The binder covers the N-terminal strand of its target, a Bacillota nucleotidyl transferase of the AbiEii/AbiGii toxin family, along with the loop that follows. Every structure and effect described here is predicted, and none comes from a binding measurement.

Target sequence: MLQTEVSAEIGEPALIFLENDGEPTVNFAYPQIFSHPDTVIRTAVPERTFWEKITILHREANRVRGEFPQRYSRHYYDLFQMSRSVVESNAFQELDLLKDVVAFKMKFYRCPWAKYEEAVPGTIKLIPPEKSFSELQDDYGRMKNMIYGSVPSFEQIMTGIRELEQEINQL

Starting minibinder, 67 residues: QSKFRMTAEELYLYLLELIDKYYNDKESDEQIFQKIEIPLTKLLKENGADPYVIYLEGNKITVKVYD

The predicted pose of the binder on its target:
């Protein structure tokens, strides 16, 4: 199960002067954190992250041109792990989150060939085209060097993703 | 039941501290990441992370801890 996810950009920390009710305050800011003074330093809600990754896999399953993106096997690994945890069952109870993610992607990440309008239960695709499958496997081979502890095989990952696809499309 | 003994906030703040410590304008993001990865891996192991992933994409470091 994905327990914790954090990210931060490499860069110079910055002081940001913020006005709160007309009174300036000083915060230590890394650029990623302080675009808004009320922004919370935390991981994304796991169930939203689950649906976000579902839309990423759906996009790649509909890819018709270009190469499989570098370092994208991590999304398949993450969903494999999440599907073995309570995050999956919780996410299945939060289909409104999927709708929100899809709406966000269609608005800000326009990509007609991704078919985000079909990223709903019944028509979600998670398995990439055959032409991308070898690229995904090679990418996972490289990514495995960054996994410590238990390391699932590529076949285990893809079997789990196919099962997940079937489960989502029966919701 | 998680064996990982850090909160997301603690891990995030630790990562920020490593970035602050190692950041400089003379090294690439990859070189800085390589310096950060060492103590970060040690911290994760010492606090019960198994499995976990650390990676760099562009200038962004991501840490994921699983149960």

At the outset, the binder's second strand pairs with the target through backbone hydrogen bonds along target residues M1 to I10, while its first helix rests against target V6, A8 and I33. Each candidate is made from the incumbent, the best design so far, and compared with it. All substitutions are in the binder.

Q: What does I19L, in the first helix, do?

A: Affinity is expected to stay about the same, so the starting design remains the incumbent. Isoleucine touches target A8, whereas leucine reaches target I10, apparently an even trade of hydrophobic contacts.

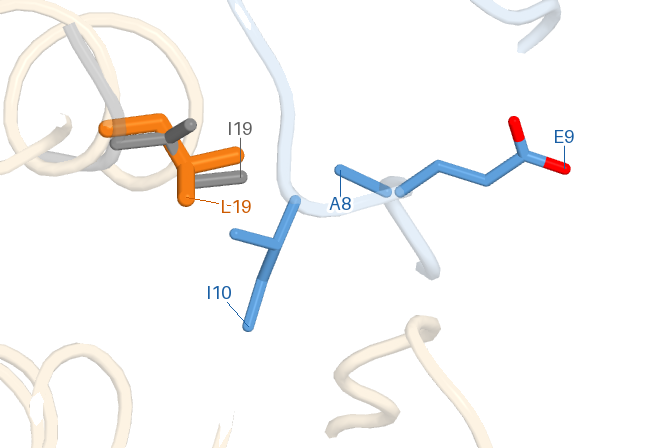
I19L is shown near target A8, E9 and I10, with the old side chain gray, the new one orange and target residues blue. Here and below, any dashes link polar atoms that lie close in one sampled model; some don't hold up in repeat predictions, and the text doesn't count them.

Q: What about I19A at the same position?

A: This is expected to reduce affinity and is dropped. The candidate cannot be placed reliably on the target, but alanine is plausibly too short to fill the space that isoleucine or leucine occupies near target A8 and I10.

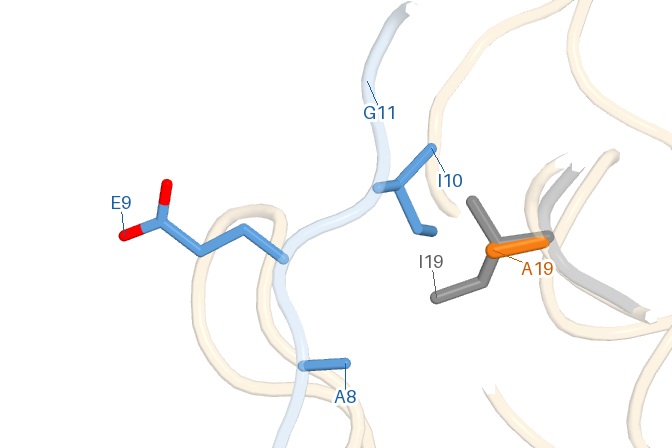
I19A is overlaid on the earlier pose beside target A8 to G11.

Q: How does V63T, in the second strand, fare?

A: A large reduction in affinity is expected, so valine stays. It lies against target V6 and pairs with its backbone. Threonine is similar in shape but polar, which may suit this spot poorly, though the candidate's placement is too uncertain to confirm that.

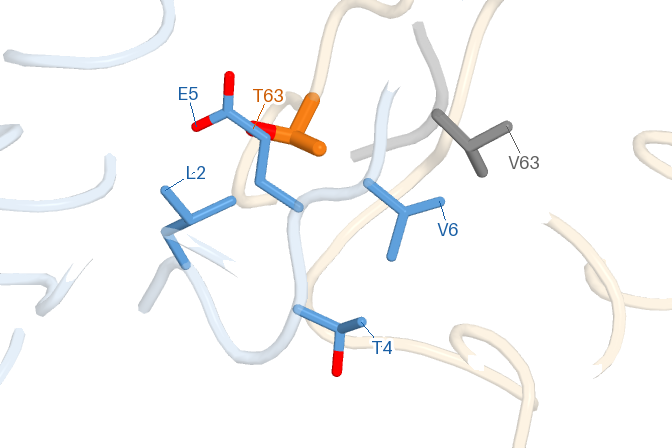
V63T is overlaid on the earlier pose near target T4 and V6.

Q: What follows from A8Q with Y14F, both in the first helix?

A: Expected affinity hardly moves, and neither is kept. Binder A8 only grazes the target, while glutamine meets target T4 and hydrogen-bonds to the E5 backbone. Binder Y14 has no lasting contact, while phenylalanine reaches target F108 and Y109. Binder Y12 loses target I33, possibly offsetting these gains.

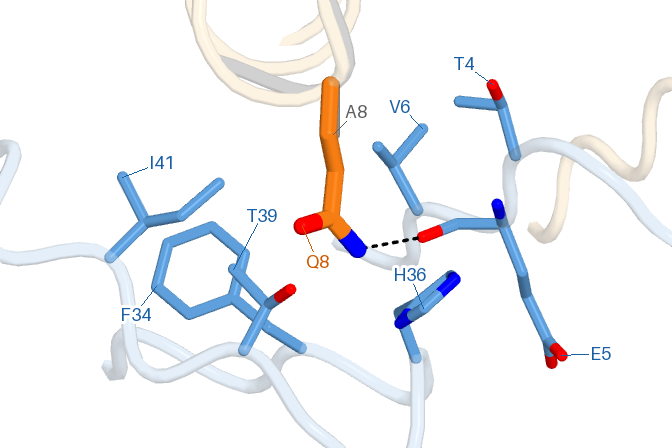
A8Q appears with target T4, E5 and V6.

Q: And Y14F paired with E17M in the same helix?

A: The pair is expected to enhance affinity and becomes the incumbent. Neither old residue engages the target steadily. Now F14 rests on target F104 and F108, and M17 on target F104 and Y109, while binder K21 gains a hydrogen bond to that tyrosine. Nonpolar side chains probably suit this aromatic patch, though the credit cannot be divided here.

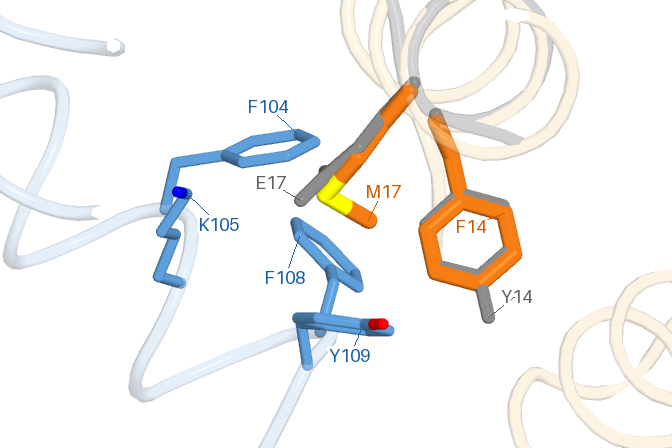
Y14F and E17M are drawn with target F104, K105, F108 and Y109.

Q: What happens with L13I and K21E, also in the first helix?

A: Enhanced affinity is expected, and both carry forward. Position 13 keeps target F104 but loses target R48. Where K21 only hydrogen-bonds to target Y109, glutamate also forms a salt bridge with target R59, nestles against target I56 and Y72, and hydrogen-bonds to Y72 and, through its backbone, to target H75. An acid seems well matched to this site, although this candidate isolates neither substitution.

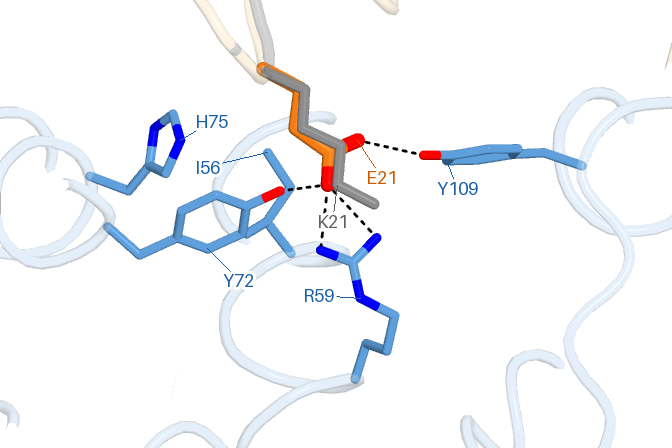
K21E is shown among target I56, R59, Y72, H75 and Y109.

Q: How about E21S with Y23T, in the loop after that helix?

A: They are expected to reduce affinity sharply and are discarded. Serine loses glutamate's whole network, and threonine merely brushes the target loop where Y23 covers target I10, G11 and E12. Either shortening could be responsible.

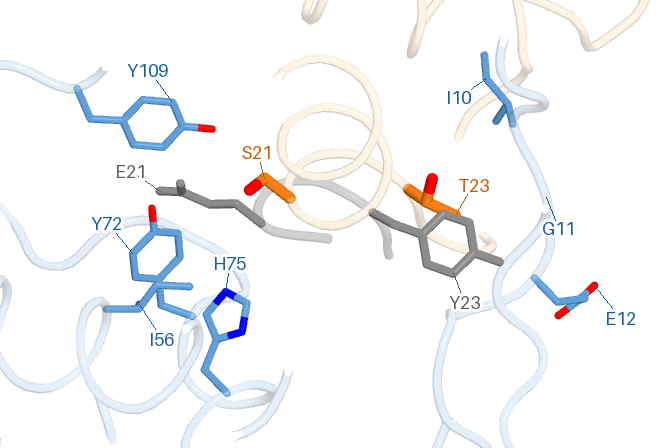
E21S and Y23T appear with target I10, G11, E12, Y72 and Y109.

Q: What does K26E do in that binder loop?

A: It is expected to enhance affinity and joins the incumbent. Lysine lies against target R71 and M146. Glutamate keeps the methionine contact and forms a salt bridge with the arginine, probably turning repulsion into attraction. Nearby, binder D20 gains a salt bridge with target K53.

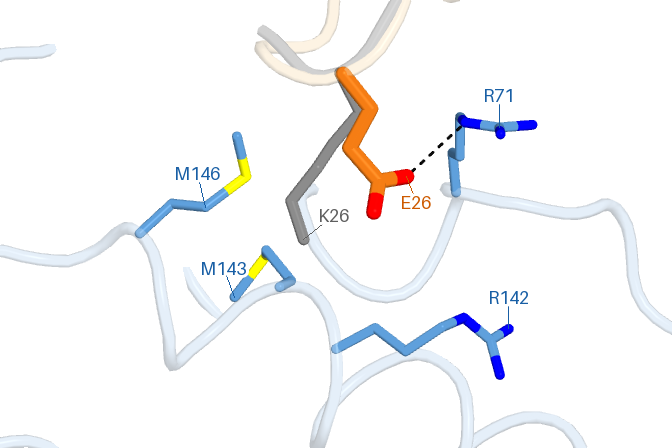
K26E is drawn beside target R71, R142 and M146.

Q: What comes of V65I and Y66F, in the second strand?

A: No clear change in affinity is expected, and the incumbent stands. Isoleucine preserves backbone pairing with target Q3 and T4 and adds packing against T4, which binder F4 loses. Phenylalanine covers target M1 and L2 as tyrosine does, suggesting the hydroxyl matters little.

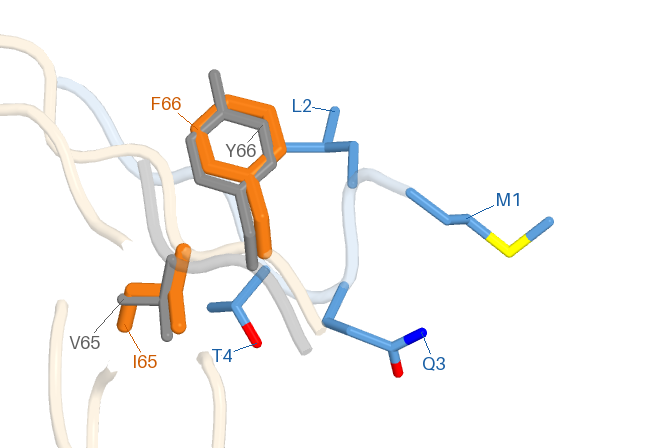
V65I and Y66F are shown along target M1 to T4.

Q: What about N59S, just before that strand, together with Y66L?

A: Predicted affinity is similar, so neither is adopted. Serine retains the backbone pairing with target I10 but gives up asparagine's side-chain hydrogen bond there and its contact with target E9. Leucine touches target L2 but no longer M1. The lost contacts appear dispensable.

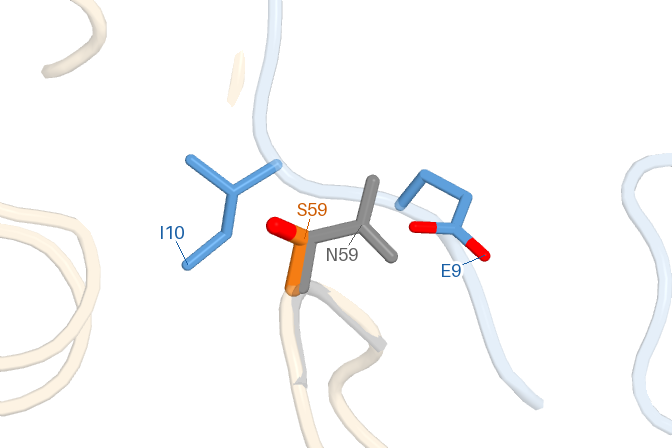
N59S appears beside target E9 and I10.

Q: And N59Q alone?

A: Affinity is expected to hold level, and asparagine stays. Glutamine, like serine, keeps only the backbone pairing with target I10, suggesting that this side chain contributes little.

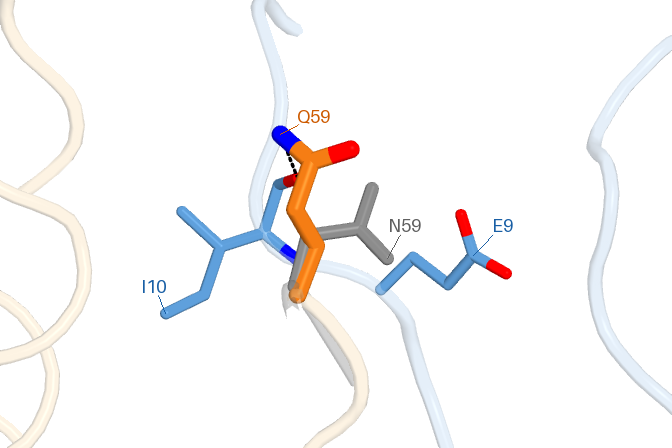
N59Q is drawn with target E9 and I10.

Q: How does E10F, in the first helix, fare?

A: It is expected to reduce affinity greatly and is dropped. Glutamate lies against target F104 and F108, yet phenylalanine finds no stable contact, and binder I13 and M17 both lose target F104. The bulky ring may disturb how the helix sits on the patch.

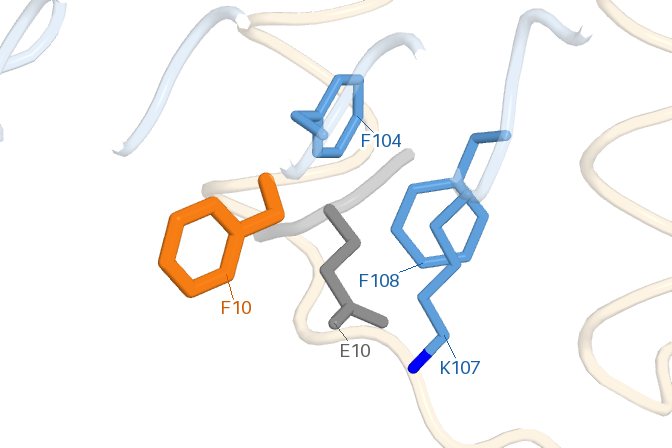
E10F is shown near target F104, K107 and F108.

Q: What follows from L16R in the first helix and K42E in the second?

A: Expected affinity is essentially unchanged, and neither is kept. Arginine trades leucine's contact with target I33 for hydrogen bonds to the backbone of target E9 and G11, while binder D20 loses its salt bridge to target K53. These changes may cancel. Position 42 has no lasting target contact either way.

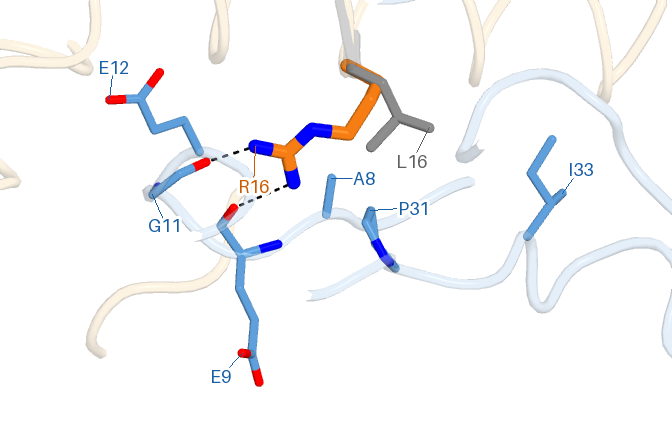
L16R appears with target E9, G11 and I33.

Q: What about L16A?

A: Little change in affinity is expected, and leucine remains. Alanine gives up target I33 without a replacement, so that contact seems to carry little weight.

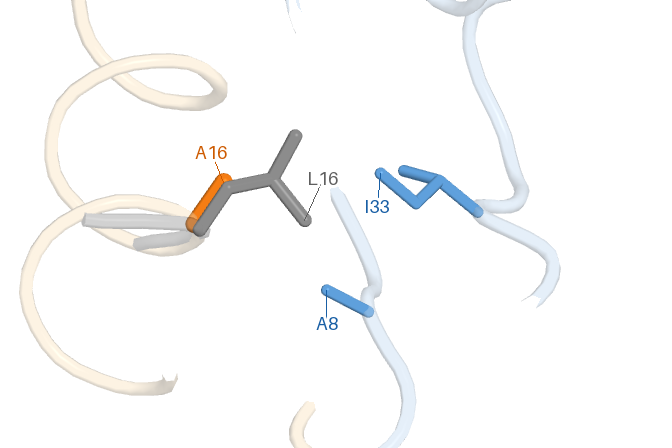
L16A is drawn near target A8 and I33.

Q: What does F14A, in the same helix, do?

A: Predicted affinity stays about level, leaving the incumbent in place. Alanine loses target F108 but still touches F104 and Y109, and its backbone hydrogen-bonds to the latter. Binder L43 also reaches target Y109, while M17 loses its contact and E21 its hydrogen bond there. The ring seems dispensable, hinting that M17 matters more in the earlier pair.

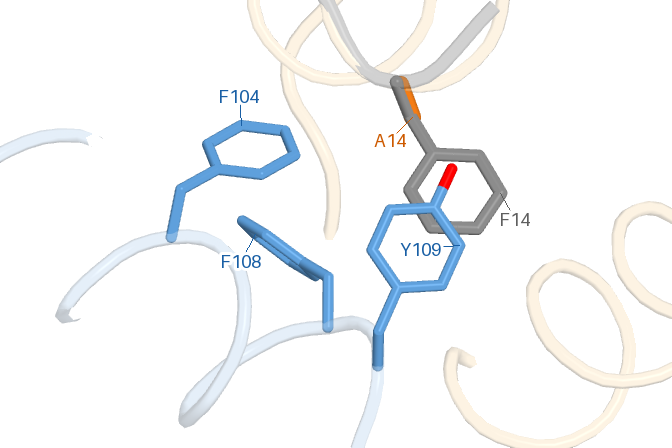
F14A is shown with target F104, F108 and Y109.

Q: What happens when I13L and E21K restore the starting residues at those helix positions?

A: A steep reduction in affinity is expected, and the candidate is discarded. Leucine keeps target F104 but loses target T43. Lysine retains only the hydrogen bond to target Y109 and puts a positive charge near target R59. Repulsion is a likely cause, though position 13 may contribute.

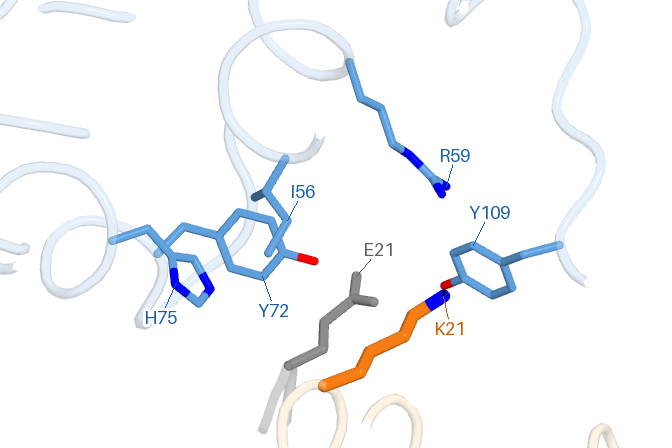
E21K appears among target I56, R59, Y72, H75 and Y109.

Q: How about E9Y, early in the first helix?

A: Affinity is expected to be much the same, so glutamate stays. The contact shifts from target T39 to target R42, apparently an even exchange.

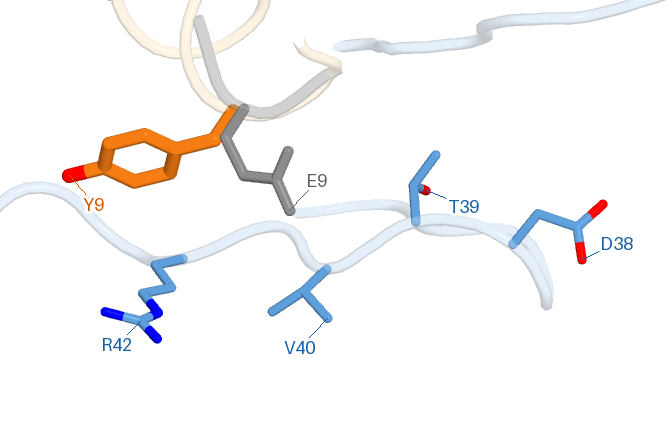
E9Y is drawn beside target T39 and R42.

Q: What does E21Q do on its own?

A: It is expected to reduce affinity greatly and is not kept. Glutamine preserves the contacts with target I56 and Y72 and the hydrogen bonds to target Y72, Y109 and H75, but cannot form the salt bridge with target R59. Binder D25 also loses target M146. With shape so nearly conserved, the negative charge is probably what matters, which also fits the serine and lysine candidates.

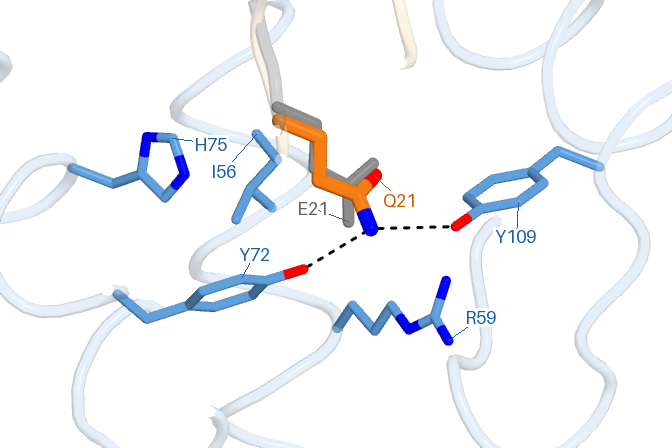
E21Q is shown among target I56, R59, Y72, H75 and Y109.

The best design overall carries L13I, Y14F, E17M, K21E and K26E, which together are expected to enhance affinity greatly over the start.

Final sequence: QSKFRMTAEELYIFLLMLIDEYYNDEESDEQIFQKIEIPLTKLLKENGADPYVIYLEGNKITVKVYD

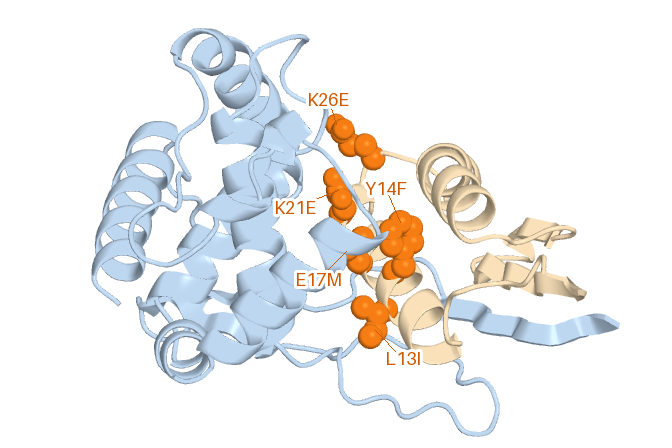
The final complex shows the target in pale blue and the binder in pale orange, with side chains that differ from the start as orange spheres.

The predictions favor a binder that pairs its strand with the target's N-terminal strand, supported by a nonpolar valine at binder position 63 and isoleucine or leucine at 19. Its helix should offer nonpolar side chains to target F104, F108 and Y109, as M17 and F14 do together, although alanine also serves at 14. Acids are favored opposite the target's arginines: glutamate at 21 for R59 and at 26 for R71. Binder positions 9, 16, 42, 59, 65 and 66 tolerate the substitutions tried. The predictions disfavor a neutral or positive residue at 21, threonine at 63, alanine at 19 and phenylalanine at 10, even though that last position faces an aromatic patch.